The target is an ABC transporter permease from Chryseobacterium, possibly a single domain of it.

Target sequence: MELKEENIINIHHFLPHREPMLMADYILELTPEKVMTSFEITSDNIFVHNNEFLEAGLIEHSAQTCSSILGQSFFQNPEVETKVIGFITNIKKIEIFALPKVGDRIISKASLISKYENICNIFCETFLDEQMLIRTEISLFIQELKS

Starting minibinder sequence: QRRTMTNIEALKALIEVFERSLAAGLIPSEGSRAAAEFKLRMHKAFLKIVEKAHRQGIDYFPTPDEPPEAMAQ

The two are predicted to dock like this:
């Protein structure tokens, strides 16, 4: 997986979250059904304890990654910002393999499984380099915010 | 070393961190505090629904039939 500068989008165009609540930095790839994000774990992150980014942080990062699939595309029309708020309604499967540490940059890949009205089922996997950290299937309630 | 978490465990963990962060003044901007408080209310409302379903022996799946209290008008 390689980063390309022309494909990098700051995720704050898609999400209303701001520091310290923002748990994703950039969108690296985006299609109507898939998103890839990146996020650096910093020492002041609210989910960091004893140099580790905890399970709840990985879950929130996954939810924010999944939510960004459904924002209207800043990528397709940068003059129209659509921001989304997603909150977890159900997590069908949470498998945690390892926790990242301060200084790590994690990459998440999310795929839309299904959507019904404002509820979406999304599959998300998070990696540190080639090591899988978490794999989830999340149901989110999505609310759009228009600028 | 694989570990799994239940829906209830995940919601409780998120609620605890959001509550702790708000109480400690770690979310200084008004906009960020408002967003955190909103998500906290939604997660708490949804936790009540999931716990009720669990006590009744059914798995809760999100449907439009019973929206979270915070989403009701």
């Amino acid at each position: 997986m390689e980063l390309k500068e022309e494909n990098i989008i700051n995720i704050h165009h898609f999400l209303p979250h701001r520091e310290p609540m923002l748990m994703a930095d950039y969108i690296l790839e985006l299609t109507p059904e898939k998103v890839m994000t990146s996020f650096e774990i910093t020492s002041d992150n609210i989910f960091v304890h004893n140099n580790e980014f905890l399970e709840a942080g990985l879950i929130e990062h996954s939810a924010q990654t999944c939510s960004s699939i459904l924002g209207q595309s800043f990528f397709q029309n940068p003059e129209v910002e659509t921001k989304v708020i997603g909150f977890i309604t159900n997590i069908k499967k949470i498998e945690i393999f390892a926790l990242p540490k301060v200084g790590d940059r994690i990459i998440s890949k999310a795929s839309l499984i299904s959507k019904y009205e404002n509820i979406c089922n999304i599959f998300c996997e998070t990696f540190l380099d080639e090591q899988m950290l978490i794999r989830t299937e999340i149901s989110l309630f999505i609310q759009e915010l228009k600028s | 070393q694989r570990r799994t978490m239940t829906n209830i465990e995940a919601l409780k963990a998120l609620i605890e961190v959001f509550e702790r962060s708000l109480a400690a003044g770690l979310i200084p901007s008004e906009g960020s505090r408002a967003a955190a408080e909103f998500k906290l209310r939604m997660h708490k409302a949804f936790l009540k629904i999931v716990e009720k379903a669990h006590r009744q022996g059914i798995d809760y799946f999100p449907t439009p039939d019973e929206p979270p209290e915070a989403m009701a008008q």

Nothing here has been measured: all structures and effects on binding are computed predictions.

## Candidate 1

Should binder Ala10 to Glu, with Phe61 to Ile, count as a gain in binding? No, a large loss is predicted, so the starting design remains the incumbent. Ala10, in helix 1, grazes target Ile59, Ile91 and Ile94, while loop residue Phe61 rests against target Lys92. The variant cannot be placed reliably. A charge among isoleucines is plausibly costly, but either substitution could be responsible.

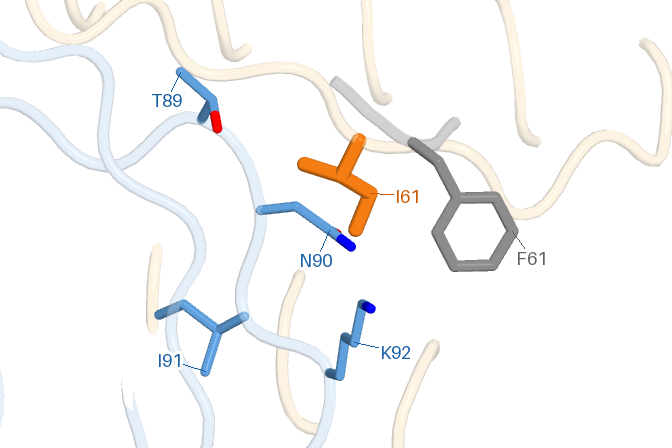
Phe61 to Ile, overlaid on the earlier pose, with the old side chain gray, the new one orange and target Thr89, Asn90, Ile91 and Lys92 blue. Each close-up shows one of several predicted models, with close polar atoms joined by dashes; the text goes by what most predictions agree on, which may be fewer bonds.

## Candidate 2

Should the binder with Leu14 to Phe bind worse than the incumbent? Yes, weaker binding is predicted, and it is dropped. Leu14, in helix 1, sits against target Phe47 and Ala56. No dependable arrangement emerges with Phe, suggesting that a rigid ring fits poorly here despite being hydrophobic.

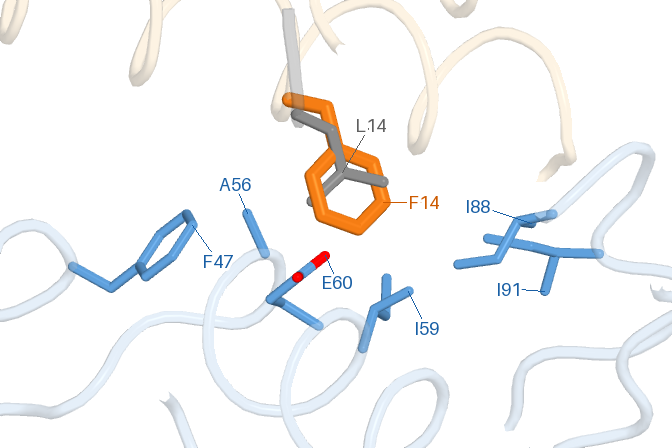
Leu14 to Phe, with target Phe47, Ala56 and Ile59.

## Candidate 3

Does binder Ala36 to Arg favour or disfavour binding? It is predicted to disfavour binding, so the incumbent stays. Ala36, in helix 2, lies against target Met21. The variant's position is uncertain, but a long, charged side chain probably cannot replace a methyl group in this space.

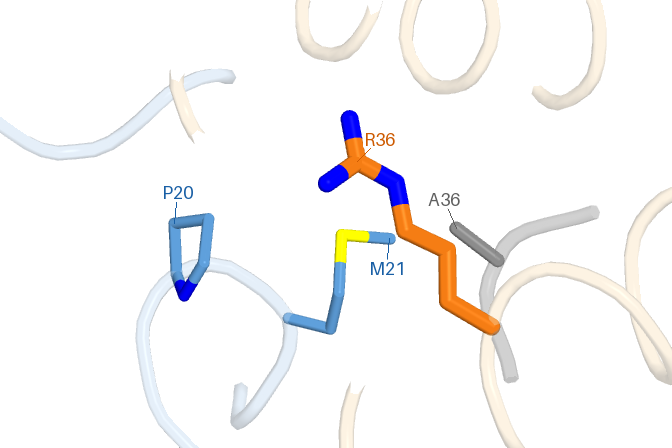
Ala36 to Arg, with target Pro20 and Met21.

## Candidate 4

Is the binder with Gln1 to Ser and Met42 to Trp a gain-of-binding variant? Yes, it gains predicted binding and becomes the incumbent. Position 1 only brushes target Ile96 and Phe97 either way. In helix 2, Trp42 takes over methionine's contact with target Phe87, while binder Phe61 leaves target Lys92. A broader aromatic surface against Phe87 may help, though the substitutions are not separated.

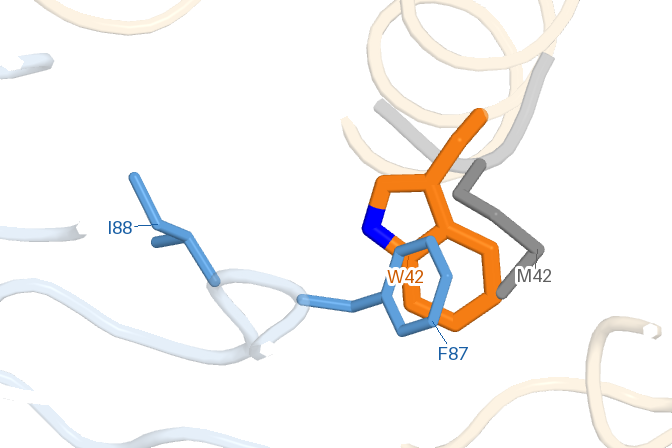
Met42 to Trp, with target Phe87 and Ile88.

## Candidate 5

Would binder Trp42 to Ala, with Pro68 to Leu, weaken binding? Yes, the pair is predicted to bind worse and is set aside. Ala42 still touches target Phe87. In helix 3, where Pro68 has no consistent partner, Leu68 reaches Phe87 and makes a backbone hydrogen bond to target Gln143. These additions apparently fail to compensate for losing the large indole ring.

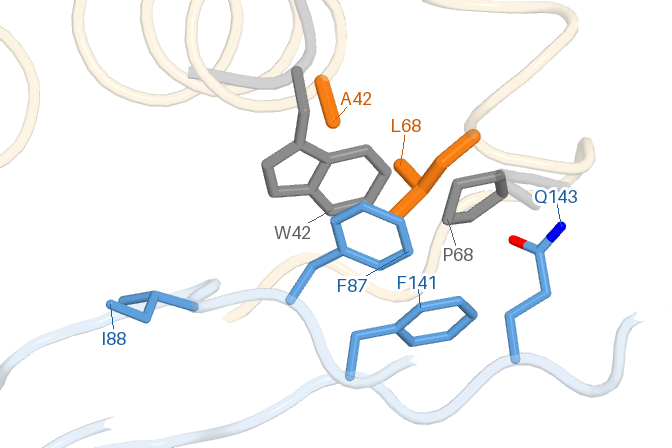
Trp42 to Ala and Pro68 to Leu, with target Phe87, Ile88, Phe141 and Gln143.

## Candidate 6

Does binder Pro67 to Ile help or hinder binding? It helps in the prediction and is carried forward. This helix 3 position trades target Phe141 for Thr89. Binder Phe46 gains contact with target Ile88 and Asn90, and binder Pro64 with target Ile119, although binder Asn7 loses its hydrogen bond to Asn90. Replacing proline may let the binder settle more closely along the target's strands.

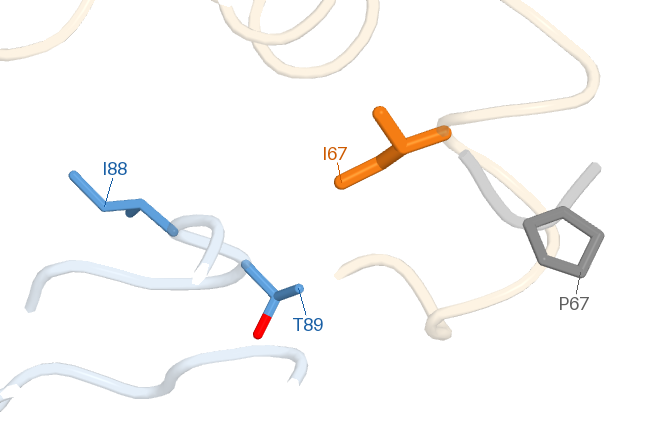
Pro67 to Ile, with the old binder overlaid on the new pose beside target Ile88 and Thr89.

## Candidate 7

Does the binder gain affinity from Arg2 to Leu with Leu14 to Glu? No, predicted binding falls sharply, and neither is kept. Loop residue Arg2 lies against target Glu95 and Phe97, forming a salt bridge with the former. No reliable complex emerges, but Leu cannot make that bridge, and Glu14 probably suits the nonpolar target Phe47 and Ala56 poorly.

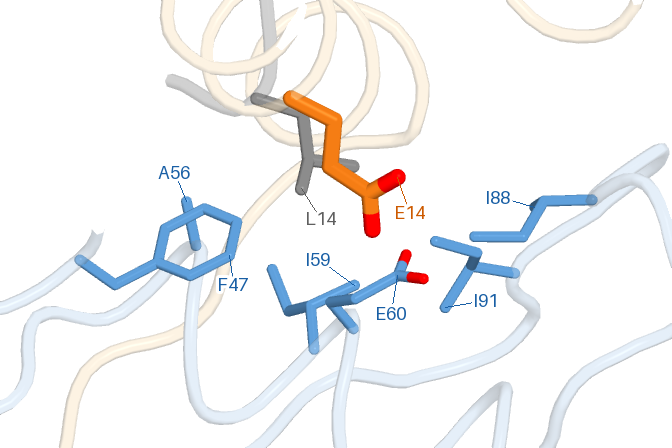
Leu14 to Glu, with target Phe47, Ala56 and Glu60.

## Candidate 8

Should the binder with Arg3 to Pro and Ala10 to Trp fall behind the incumbent? Yes, it is predicted to bind far worse and is dropped. Loop residue Arg3 forms a salt bridge with target Glu55 and pairs backbone to backbone with target Ile96. Proline has neither a charge nor a backbone NH, and Trp10 may crowd the nearby target isoleucines. Both explanations are tentative, since the variant's placement is unresolved.

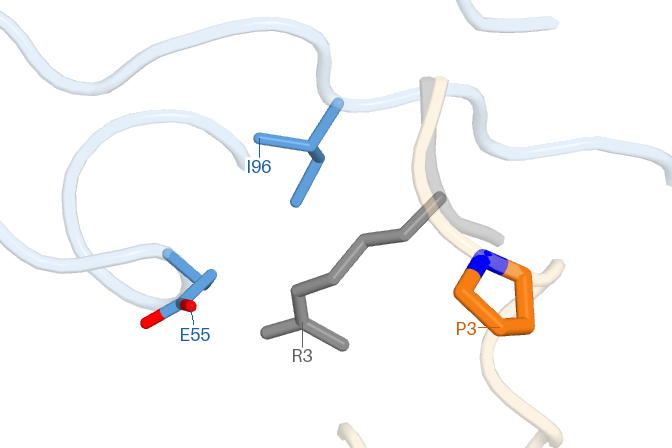
Arg3 to Pro, with target Glu55 and Ile96.

## Candidate 9

Is binder Leu26 to Tyr favourable or unfavourable? It is predicted to be strongly unfavourable, so the incumbent stands. In this loop, Tyr rests on target Pro20, which Leu only skims. Binder Leu14 and Phe18 also gain contact with target Glu60. However, binder Trp42 loses a hydrogen bond to the backbone of target Ile88, binder Phe46 leaves target Ile88 and Asn90, and binder Arg2 nears the similarly charged target Lys93. The local gain seems to unsettle the wider interface.

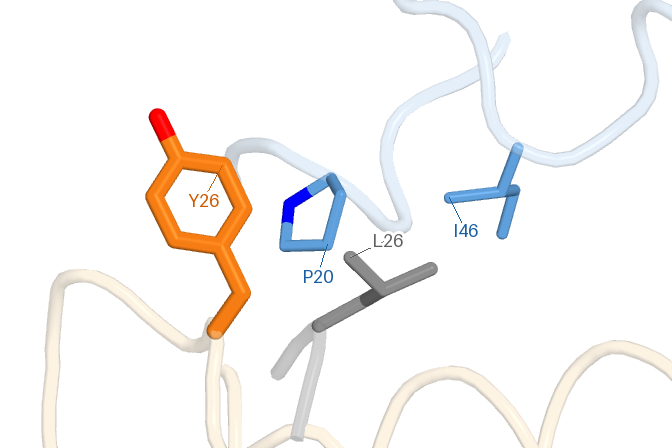
Leu26 to Tyr, with target Pro20 and Ile46.

## Candidate 10

Should binder Ser1 to Asn, with Arg3 to Gly, be considered a gain? No, the computed loss of binding is large, and both are discarded. The variant has no trustworthy placement. Ser1 hardly engages the target, so suspicion falls on glycine, which cannot form the salt bridge to target Glu55 and may loosen the loop.

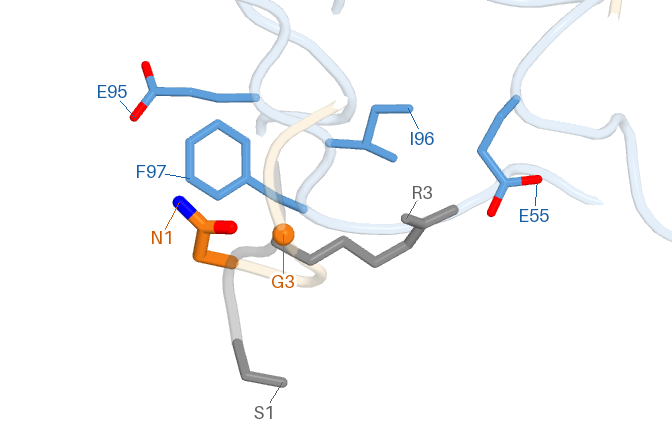
Arg3 to Gly and Ser1 to Asn, with target Glu55, Glu95, Ile96 and Phe97.

## Candidate 11

Would the binder with Thr6 to Arg bind less well than the incumbent? Yes, far less well by prediction, and it is dropped. Loop residue Thr6 makes only glancing contact with target Ile94, and the variant cannot be positioned with confidence. The contacts do not explain so large a loss.

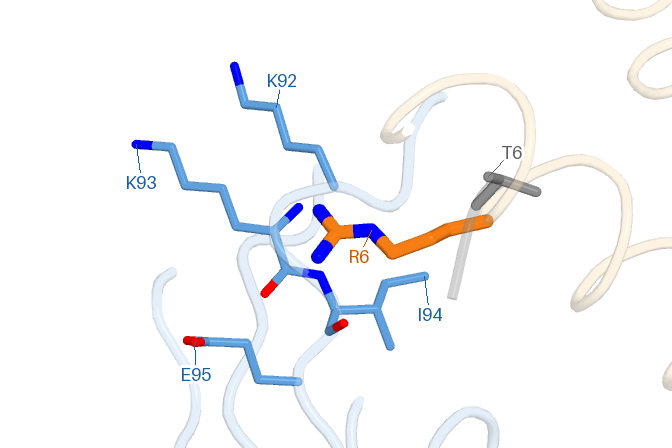
Thr6 to Arg, overlaid on the earlier pose beside target Lys92, Lys93, Ile94 and Glu95.

## Candidate 12

Does binder Arg3 to Ile favour or disfavour binding? It strongly disfavours modelled binding and is not kept. The backbone hydrogen bond with target Ile96 survives, but the packing and salt bridge with target Glu55 disappear. As a lone substitution, it suggests that arginine's side chain matters beyond the backbone pairing.

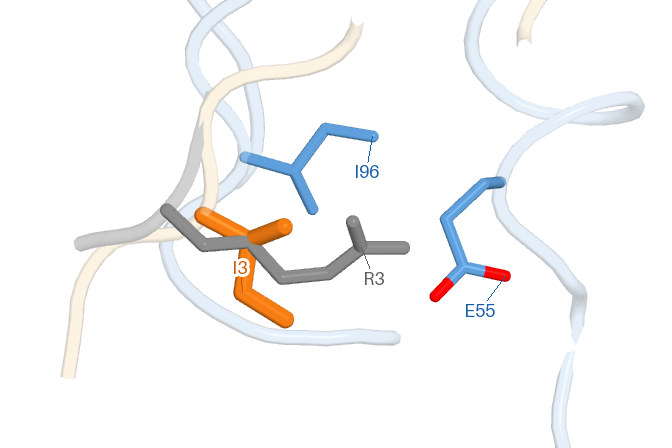
Arg3 to Ile, with target Glu55 and Ile96.

## Candidate 13

Is the binder with Leu14 to Met and Phe18 to Leu a gain-of-binding variant? No, predicted binding is about the same, so the incumbent stays. Both helix 1 positions lose target Phe47. Met14 keeps target Ala56 and adds Ile59 and Ile88, Leu18 keeps target Met21, and binder Lys39 gains packing against target Glu60. Flexible methionine may recover enough contact to balance the loss.

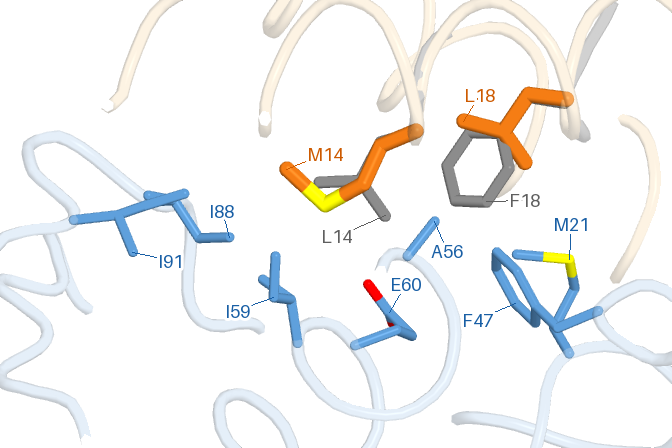
Leu14 to Met and Phe18 to Leu, with target Met21, Phe47, Ala56, Ile59 and Ile88.

## Candidate 14

Should the binder with Pro68 to Phe bind worse than the incumbent? No, it is expected to bind better, and it takes over. Pro68 has no lasting contact, whereas Phe68 meets target Phe141. Pairing the aromatic rings plausibly outweighs the contact lost between binder Ile67 and target Thr89.

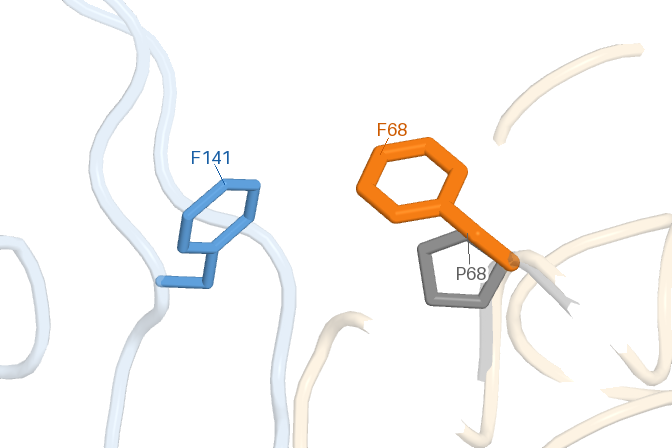
Pro68 to Phe, with target Phe141.

## Candidate 15

Does binder Ala13 to Ile help or hinder binding? It is predicted to hinder binding greatly and is set aside. Ala13, in helix 1, just reaches target Ala56. Ile presses against both Glu55 and Ala56 of the target, but binder Met5 loses target Ile59 and Ile96. The branched side chain may act as a wedge, disturbing the loop's hydrophobic contacts.

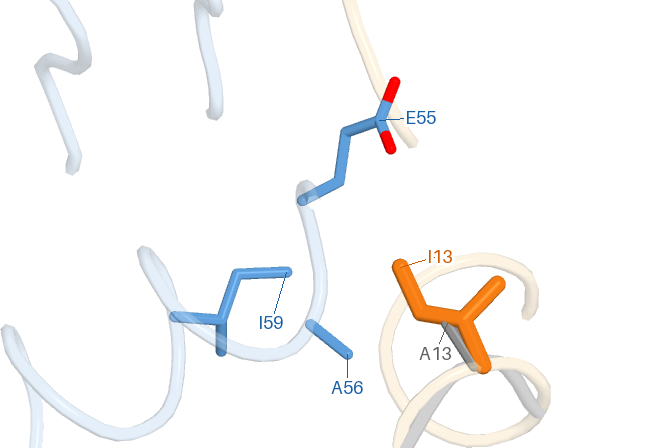
Ala13 to Ile, with target Glu55, Ala56 and Ile59.

## Candidate 16

Should binder Arg2 to Tyr, with Ala35 to Leu, count as a gain? Yes, predicted binding improves, and both are kept. Tyr2 still lies against target Glu95 and Phe97, exchanges the Glu95 salt bridge for a hydrogen bond, and removes a positive charge near target Arg135. In helix 2, Leu35 reaches target His17 and Ile85, where Ala had no stable contact. Binder Arg3 also gains packing against target Ile96, and binder Asn7 hydrogen bonds to target Asn90 and the Ile91 backbone. Reduced repulsion and added packing could both contribute.

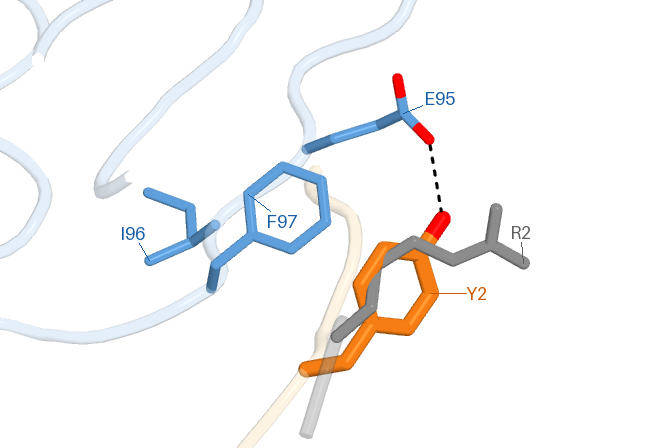
Arg2 to Tyr, with target Glu95, Ile96 and Phe97.

## What this target wants

The best design overall is candidate 16, which has a confidently modelled interface and is predicted to bind far better than the start. It carries Gln1 to Ser, Arg2 to Tyr, Ala35 to Leu, Met42 to Trp, Pro67 to Ile and Pro68 to Phe.

Final sequence: SYRTMTNIEALKALIEVFERSLAAGLIPSEGSRALAEFKLRWHKAFLKIVEKAHRQGIDYFPTPDEIFEAMAQ

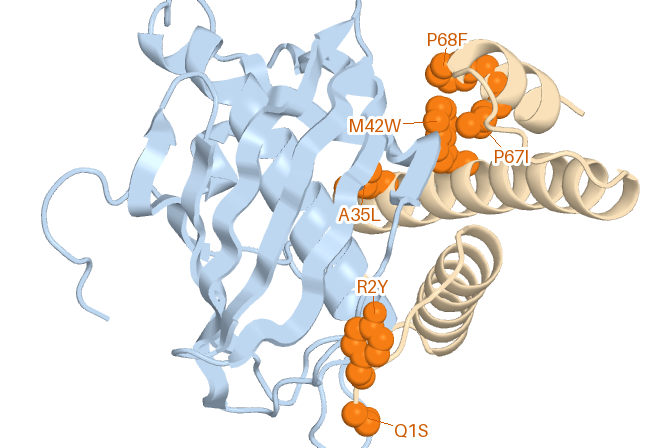
The whole final complex, with the target pale blue, the binder pale orange and side chains that differ from the start as orange spheres.

In the binder's opening loop, the predictions favour backbone pairing with target Ile94 and Ile96, a positive Arg3 facing target Glu55, and a hydrophobic Met5. Along helix 1, they favour nonpolar side chains at 14, 17 and 18 over the target patch around Met21, Phe47 and Ala56. Binder Asn7 and Ser32 add hydrogen bonds, and binder Lys39 forms a salt bridge with target Glu60, though none of the three is varied.

Against the target's strands, the predictions favour large hydrophobic groups: binder Trp42 on target Phe87, binder Phe46 along target Ile88 to Asn90, and binder Phe68 on target Phe141, with Ile preferred to Pro at binder position 67. Binder Tyr2 and Leu35 are supported only as a pair.

The predictions argue against replacing binder Arg3, enlarging binder Thr6, Ala13, Leu26 or Ala36, and putting a ring at position 14. Paired substitutions also cast doubt on a negative charge at binder positions 10 or 14, and on bulk at 10. Added bulk appears to pay only where there is room for it without dislodging the main contacts.